Student: The target is a restriction endonuclease from Savagea serpentis.

Target sequence: MDMGMDQVDQMSGREFEEWVAQLYRKLGYTVQLTPQSNDFGADLIVKREGKMSAIQTKRYKNKVGVKAVQEIVAAKPHYKAHEAFVVTNNYFTAPAQKLAKANGVILIDRDGIMKMHRTIKK

Starting minibinder: MSEEEAILRSLEQLRRLLLDFEAELIRNGIGRDPASRRKVREFFDEYDELKELYERARRERERRERRQ

Predicted starting complex, target first:
């Protein structure tokens, strides 16, 4: 039974976080969900081969804006992460894309997450 | 770097990106049509969101300092 983006779009934010966590686990990452009581702007911390990445997930009905990018920019030094990601079931606004590029934040939109999911199923 | 400082850096970056975007629209002869105006407004709206985040962080720091 293939999971389509219609099913992803119906997930709660927590379900989406865990689904993204499983994608990274299947890619060989060690994955840690951040505590709700001490959330410094990242939902997941993932590690592979000595590199640590901070990840924020956004399950939104609308485009993801600069606020999400700012949150992960601020979170990166707190977790001492080498990389920062924002992952969404939707798309990013143009200002968000430009701000992310300026700060080296990697954006994975709806098309990117579908490609990632297809790659893992092989 | 503090939360306020990080937001200020992003505000400065976004302001420059807006100026570059407007200059690009002018160079390409695109500036007054409704689609271009919506894109510029999107930049202003998102700049204002970060500005509000900055003001909230500043007010929270000031409140903590008064309690000391």
């Amino acid at each position: 039974m293939d999971m389509g983006m219609d099913q992803v779009d119906q997930m709660s934010g927590r379900e989406f976080e865990e689904w993204v966590a499983q994608l990274y686990r299947k890619l060989g990452y060690t994955v840690q969900l951040t505590p709700q009581s001490n959330d410094f702007g990242a939902d997941l911390i993932v590690k592979r081969e000595g590199k640590m990445s901070a990840i924020q997930t956004k399950r939104y009905k609308n485009k993801v804006g600069v606020k999400a990018v700012q949150e992960i920019v601020a979170a990166k030094p707190h977790y001492k992460a080498h990389e920062a990601f924002v992952v969404t079931n939707n798309y990013f606004t143009a200002p968000a894309q430009k701000l992310a590029k300026a700060n080296g934040v990697i954006l994975i939109d709806r098309d990117g997450i579908m490609k990632m999911h297809r790659t893992i199923k092989k | 770097m503090s939360e306020e400082e990080a937001i200020l850096r992003s505000l400065e970056q976004l302001r420059r990106l807006l100026l570059d975007f407007e200059a690009e629209l002018i160079r390409n002869g695109i500036g007054r049509d409704p689609a271009s105006r919506r894109k510029v407004r999107e930049f202003f709206d998102e700049y204002d969101e970060l500005k509000e985040l900055y003001e909230r962080a500043r007010r929270e720091r000031e409140r903590r300092e008064r309690r000391q």

All structures and binding outcomes here are computed, not measured.

The first step is A6R+I7L+S10T, in the binder's first helix. A6 grazes the target's Q70, I7 rests against it, and S10 hydrogen-bonds to it while touching L99. What happens?

Tutor: A large predicted loss against the starting design, our reference. The model cannot place the variant reliably. Threonine's extra methyl may crowd Q70, but any of the three mutations could be responsible.

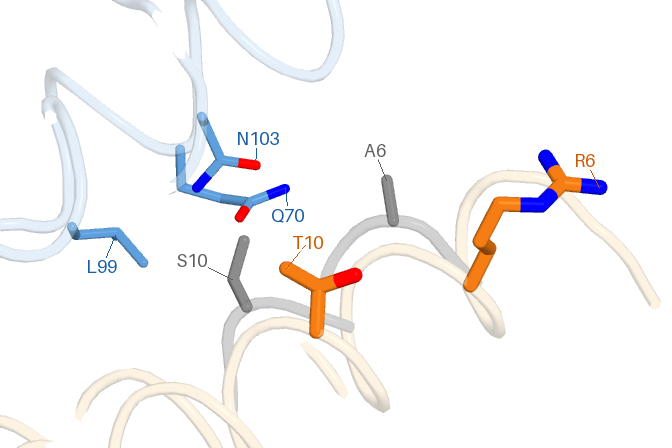
S10T and A6R overlaid on the reference pose near target Q70, L99 and N103, with old side chains gray, new ones orange and target residues blue. In every panel, a dashed line is a polar contact in that particular model; the discussion ignores those that don't recur across predictions.

Student: What about L17V+E42L? L17 meets target K98, and E42, in the second helix, lies against target T93 and P95.

Tutor: Predicted binding is reduced, and the pose is uncertain. Shorter valine may fall short of K98 and suits a helix less well, though its effect is not separated from E42L.

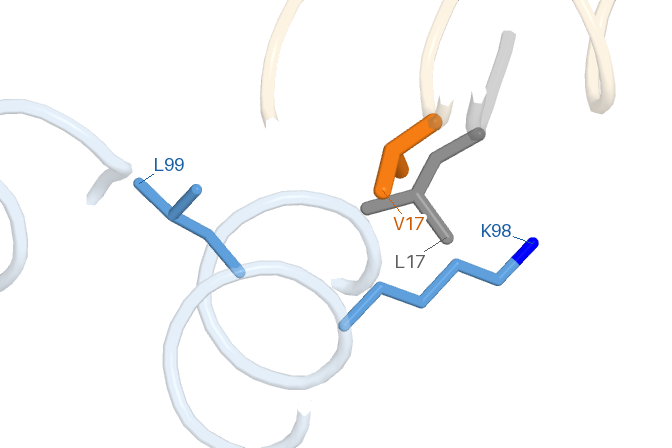
L17V beside target K98 and L99.

Student: Next is L14R+L53W. L14 contacts target V66 and P95, and L53 contacts target K67.

Tutor: The pair is predicted to destabilize the complex greatly, leaving no dependable pose. Arginine brings charge to a nonpolar patch and tryptophan adds considerable bulk, so either could interfere.

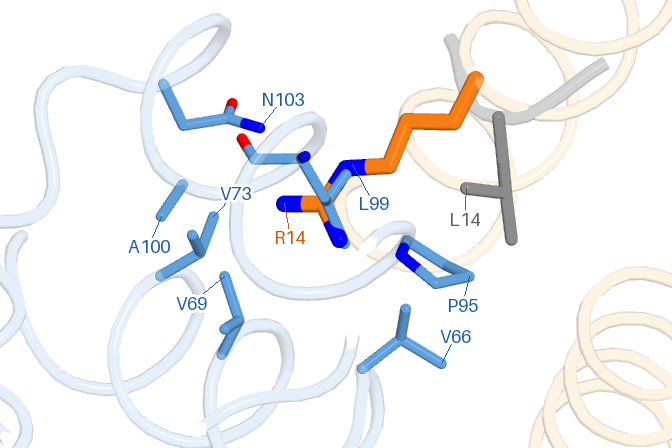
L14R overlaid on the reference pose near target V66, P95 and L99.

Student: And I7L+S10T+E42Q? I7 and S10 meet target Q70, while E42 sits against T93 and P95.

Tutor: By the model, this is far less likely to bind, and its placement is unresolved. It shares I7L+S10T with the first step, casting suspicion on that pair without distinguishing between them.

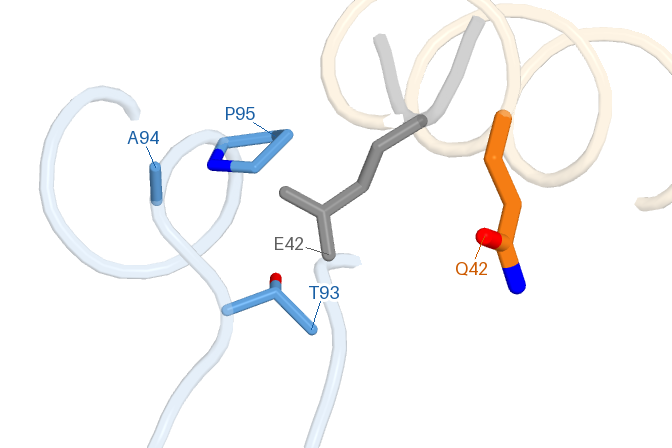
E42Q overlaid on the reference pose beside target T93, A94 and P95.

Student: How does F21L+E42F+L50E fare? F21 brushes target K98, E42 touches T93 and P95, and L50 lies across V66 and Q70.

Tutor: Predicted binding falls sharply, with no trustworthy pose. Putting a carboxylate against nonpolar V66 could be costly, although the other mutations may contribute.

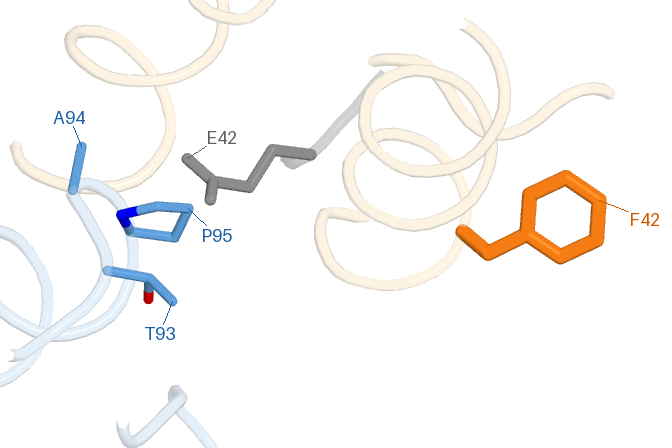
E42F overlaid on the reference pose beside target T93, A94 and P95.

Student: Now E3R+A6R+I26R, all in the first helix. A6 only skims target Q70, and the other two make no lasting contact.

Tutor: This gives a predicted gain and becomes the reference. R6 hydrogen-bonds to the backbone of target D39 and touches F40 and A74. Binder S10 now rests on Q70 and leaves L99, which L17 picks up. Arginine's reach plausibly helps at position 6. R3 and R26 stay clear of the target, but indirect effects remain possible.

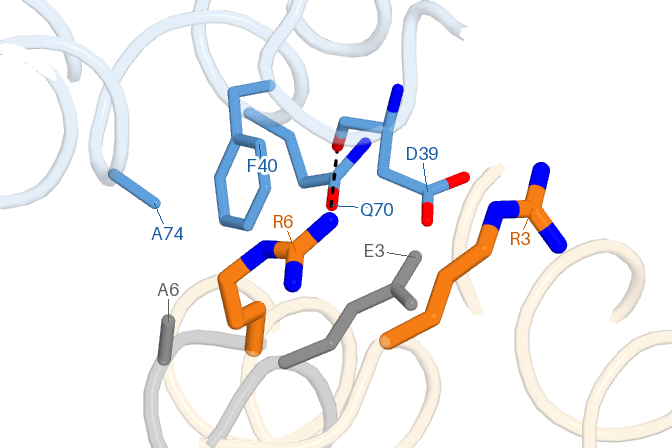
A6R and E3R with target D39, F40, Q70 and A74.

Student: What does E42Q+E46S do? Both old residues touch target T93 and P95. E46 also meets G65 and V66, hydrogen-bonding to T93 and the V66 backbone.

Tutor: It is predicted to destabilize the complex severely, and no reliable pose emerges. Serine is probably too short to reproduce the glutamate's hydrogen bonds, though it is not tested alone.

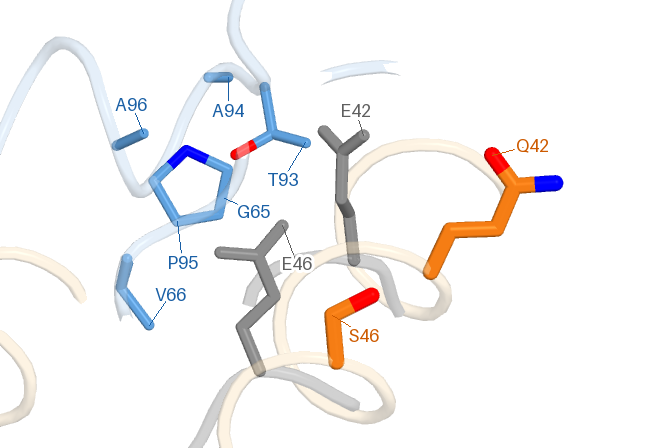
E46S and E42Q overlaid on the reference pose near target G65, V66, T93 and P95.

Student: Then A35K+E42Q+L53I, in the second helix? A35 has no regular partner, E42 meets target T93 and P95, and L53 meets K67.

Tutor: Another large predicted loss, without a settled pose. Isoleucine branches close to the backbone and may fit differently from leucine, but the cause is unclear.

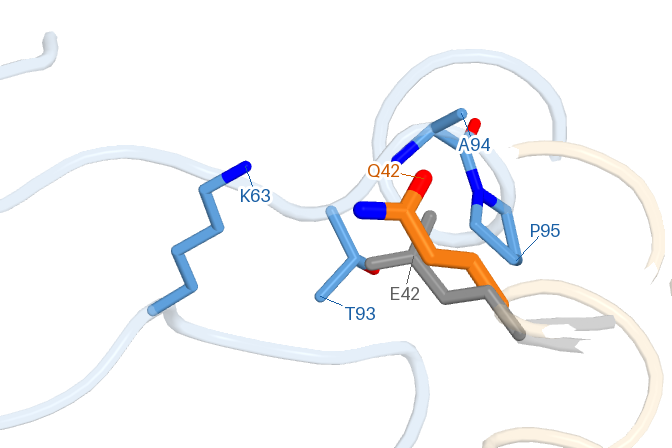
E42Q overlaid on the reference pose near target K63, T93, A94 and P95.

Student: What about L53I+R67G? L53 touches the target's K67, while the binder's R67, near its C-terminus, has no persistent contact.

Tutor: Predicted binding is greatly reduced. I53 still touches K67, but the binder shifts, and its R6, S10 and L17 lose their respective contacts with F40, Q70 and L99. Branching at 53 may disturb the fit, or glycine may loosen the helix end.

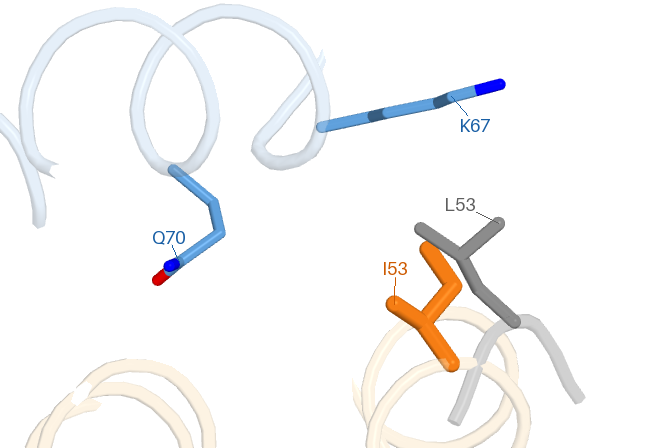
L53I beside target K67 and Q70.

Student: Next, I7L+L50I+L53I. I7 contacts target Q70, L50 contacts V66 and Q70, and L53 contacts K67.

Tutor: The model finds it much less likely to bind and cannot position it with confidence. These swaps preserve size and hydrophobicity, so shape or helix preference probably matters. L53I has now appeared in three large losses, always with other mutations.

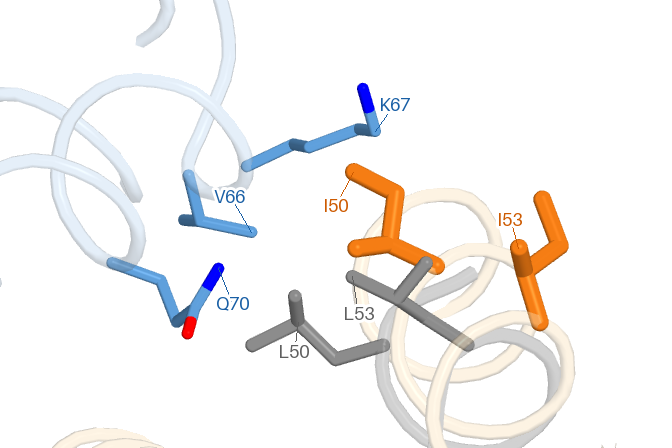
L50I and L53I overlaid on the reference pose beside target V66, K67 and Q70.

Student: And S2T+K39T+E42Q? Binder S2, at the N-terminus, and K39, in the second helix, lack steady partners. E42 lies against target T93 and P95.

Tutor: The combination is predicted to stabilize the complex greatly and becomes the reference. Q42 keeps both contacts, T39 lightly touches target A94 and P95, and binder L50 gains K67. T2 stays off the target. Uncharged residues may suit the patch around P95, yet E42Q also appears in three losses, so it cannot take the credit alone.

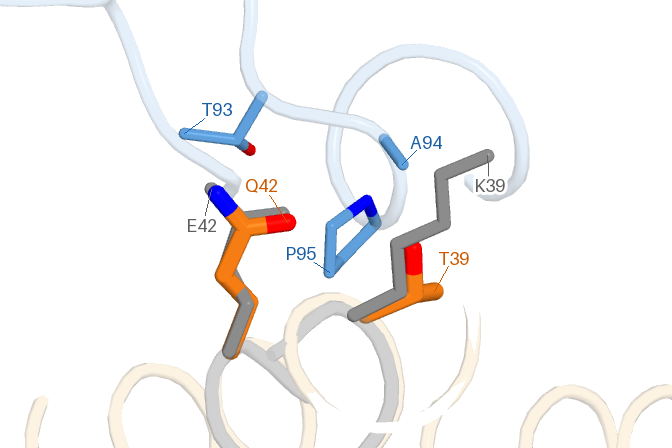
E42Q and K39T beside target T93, A94 and P95.

Student: How about R6E+Q13E+L50K? R6 hydrogen-bonds to target D39's backbone and touches A74. Q13 touches L99 and hydrogen-bonds to N103. L50 spans V66, K67 and Q70.

Tutor: Predicted binding drops steeply, and the pose is undetermined. E6 cannot donate arginine's hydrogen bond and may repel D39, while K50 would put positive charge near K67. Charging position 13 might also cost something.

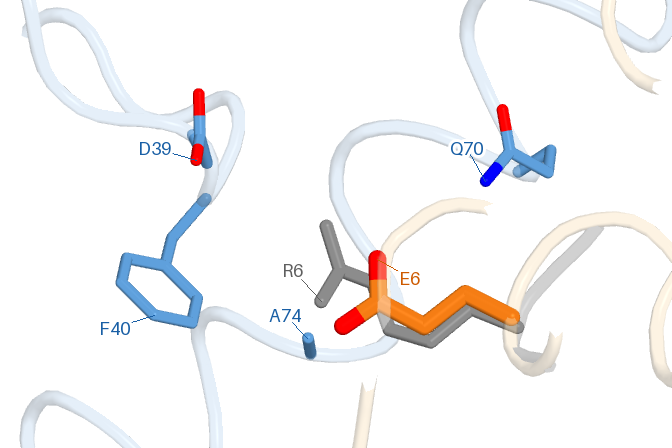
R6E overlaid on the reference pose near target D39, F40, Q70 and A74.

Student: What of I7E+R9K? I7 leans on target Q70, and R9 makes no consistent contact.

Tutor: A large predicted loss, with no convincing placement. I7E is the likelier cause, since it replaces a nonpolar contact with a charge, possibly near target E71.

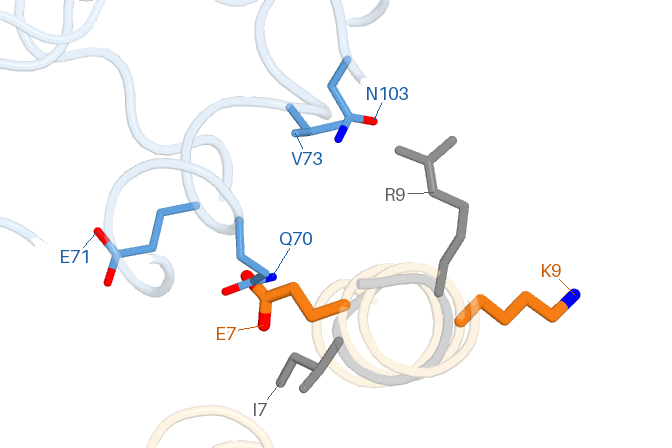
I7E and R9K overlaid on the reference pose near target Q70, E71, V73 and N103.

Student: Now F43Y+E46D. F43 touches target P95 and K98. E46 touches V66, T93 and P95, with hydrogen bonds to T93 and the V66 backbone.

Tutor: By the model, binding becomes far less likely. D46 keeps both hydrogen bonds and meets G65, but its packing against T93 and P95 disappears. Y43 loses K98, while binder E49 gains K67. The hydrogen bonds seem insufficient by themselves: glutamate's length, phenylalanine's fit or both may matter.

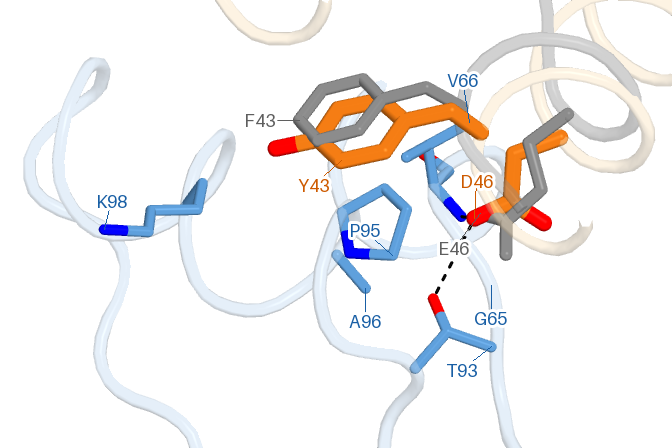
E46D and F43Y with target G65, V66, T93, P95 and K98.

Student: And Q13L+Q42N+L53M? Q13 meets target L99 and hydrogen-bonds to N103, Q42 meets T93 and P95, and L53 meets K67.

Tutor: Predicted binding is much reduced. L13 trades both partners for target A102, N42 loses T93, and M53 reaches Q70 as well as K67. Binder S10 switches from packing to hydrogen bonding with Q70, L17 leaves L99, and L50 leaves K67. Losing the N103 bond and shortening residue 42 are both plausible costs.

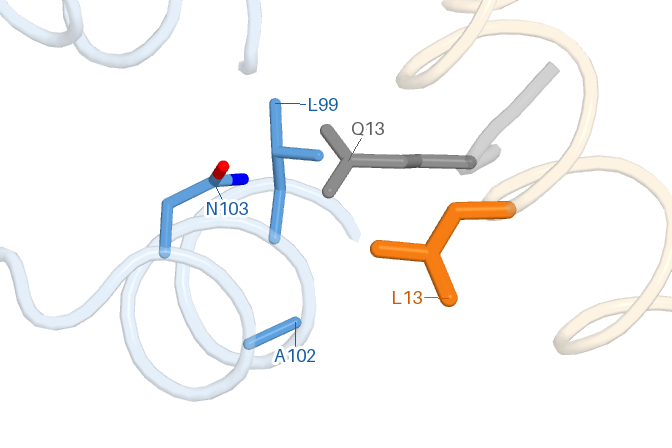
Q13L beside target L99, A102 and N103.

Student: What happens with R6H+L14F+T39V? R6 hydrogen-bonds to target D39's backbone and touches A74, L14 touches V66, and binder T39 skims A94 and P95.

Tutor: These are predicted to destabilize the complex strongly. H6 keeps A74 but loses the hydrogen bond, and V39 grazes only A94. F14 adds P95 and L99, yet binder Q13 loses L99, L50 loses K67, and R56 approaches the like-charged K67. The larger ring may push its neighbours out of place, though the other mutations could matter too.

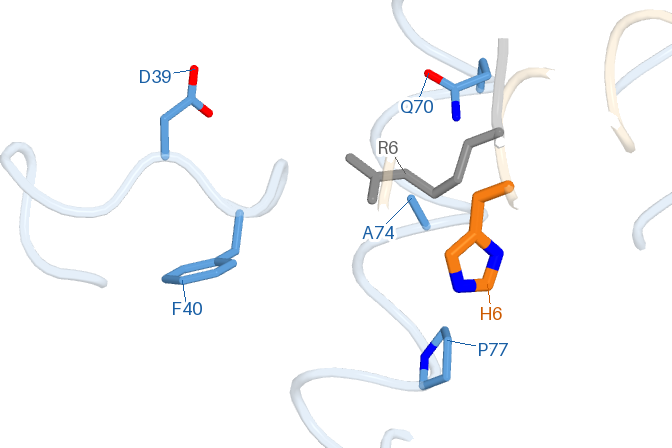
R6H near target D39, F40, Q70, A74 and P77.

Student: Next is I7L+V40I. I7 rests against target Q70, and binder V40 has no stable target contact.

Tutor: Predicted binding is improved, making this the reference. L7 keeps Q70, I40 remains off the target, and binder E49 gains K67. The contacts do not clearly explain the gain, though both replacements favor helices somewhat more. The earlier losses containing I7L may therefore reflect its companions or the different background.

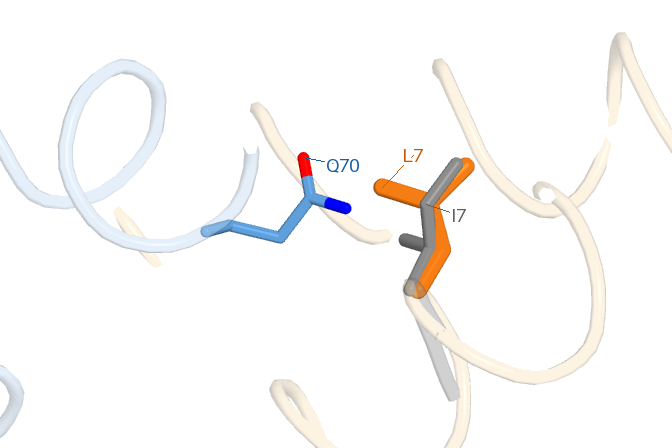
I7L beside target Q70.

Student: What about S10T+E22L+L50I? S10 touches target Q70, E22 has no steady partner, and L50 covers V66, K67 and Q70.

Tutor: The predicted loss is large, and the model settles on no pose. S10T and L50I each recur from earlier losses, suggesting that branching near the backbone fits poorly beside Q70, although neither is isolated.

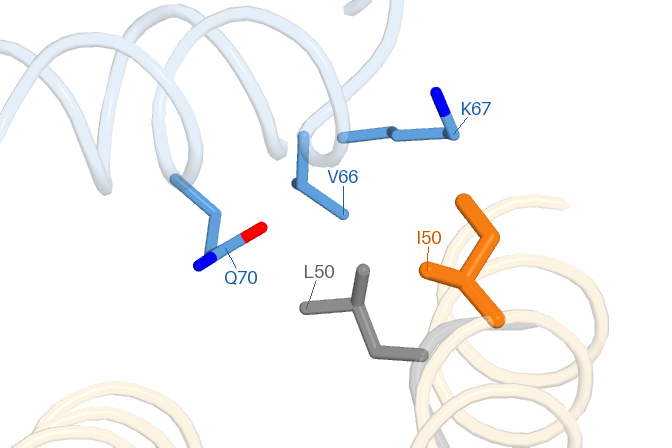
L50I overlaid on the reference pose beside target V66, K67 and Q70.

Student: And F21I+Q42K+E46K? F21 contacts target K98, Q42 contacts T93 and P95, and E46 hydrogen-bonds to T93 and the V66 backbone.

Tutor: It is far less likely to bind, by the model, and has no credible pose. Lysine at 46 cannot accept hydrogen bonds as glutamate does. The added charge at 42 and the missing ring at 21 may compound that.

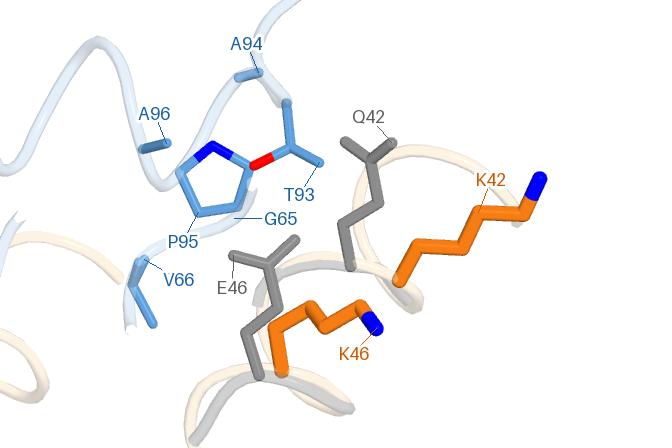
E46K and Q42K overlaid on the reference pose near target G65, V66, T93 and P95.

Student: Which design comes out best overall?

Tutor: The reference reached with I7L+V40I, which carries S2T+E3R+A6R+I7L+I26R+K39T+V40I+E42Q. Its predicted binding is greatly improved over the start, and its interface is modelled with confidence.

Final sequence: MTREERLLRSLEQLRRLLLDFEAELRRNGIGRDPASRRTIRQFFDEYDELKELYERARRERERRERRQ

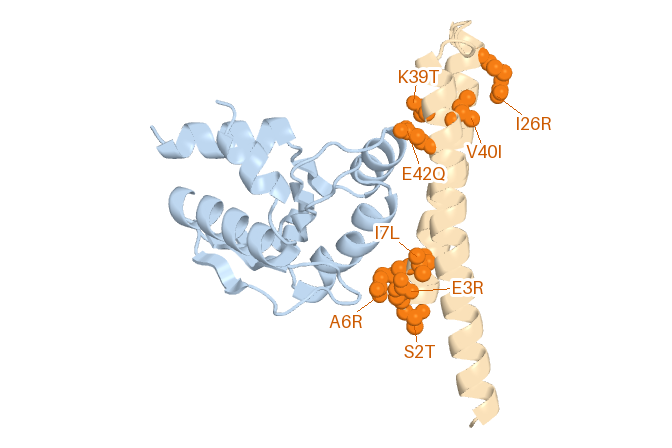
The whole final complex, with the target pale blue, the binder pale orange and side chains that differ from the start as orange spheres.

Student: So what does this target want from a binder?

Tutor: The predictions favor two helices covering the target's V66, K67 and Q70 and its stretch from T93 to N103. Because mutations come in groups, individual preferences are inferences.

On the binder's second helix, they favor glutamate at 46, accepting hydrogen bonds from T93 and the V66 backbone while reaching P95. Around it go uncharged T39 against A94, Q42 against T93 and P95, and F43 against P95 and K98. Leucines at 50 and 53 cover the V66, K67 and Q70 patch, with E49 beside K67.

On the first helix, they favor a long arginine at 6 against A74, although its hydrogen bond to D39 is not seen in the final model. Leucine at 7 and small serine at 10 meet Q70, glutamine at 13 hydrogen-bonds to N103, and nonpolar L14, L17 and F21 cover V66, L99 and K98.

The predictions disfavor combinations that shorten residue 46 or reverse its charge, put charge at 7, 14 or 50, add bulk at 14, or introduce branching near the backbone at 10, 17, 50 or 53.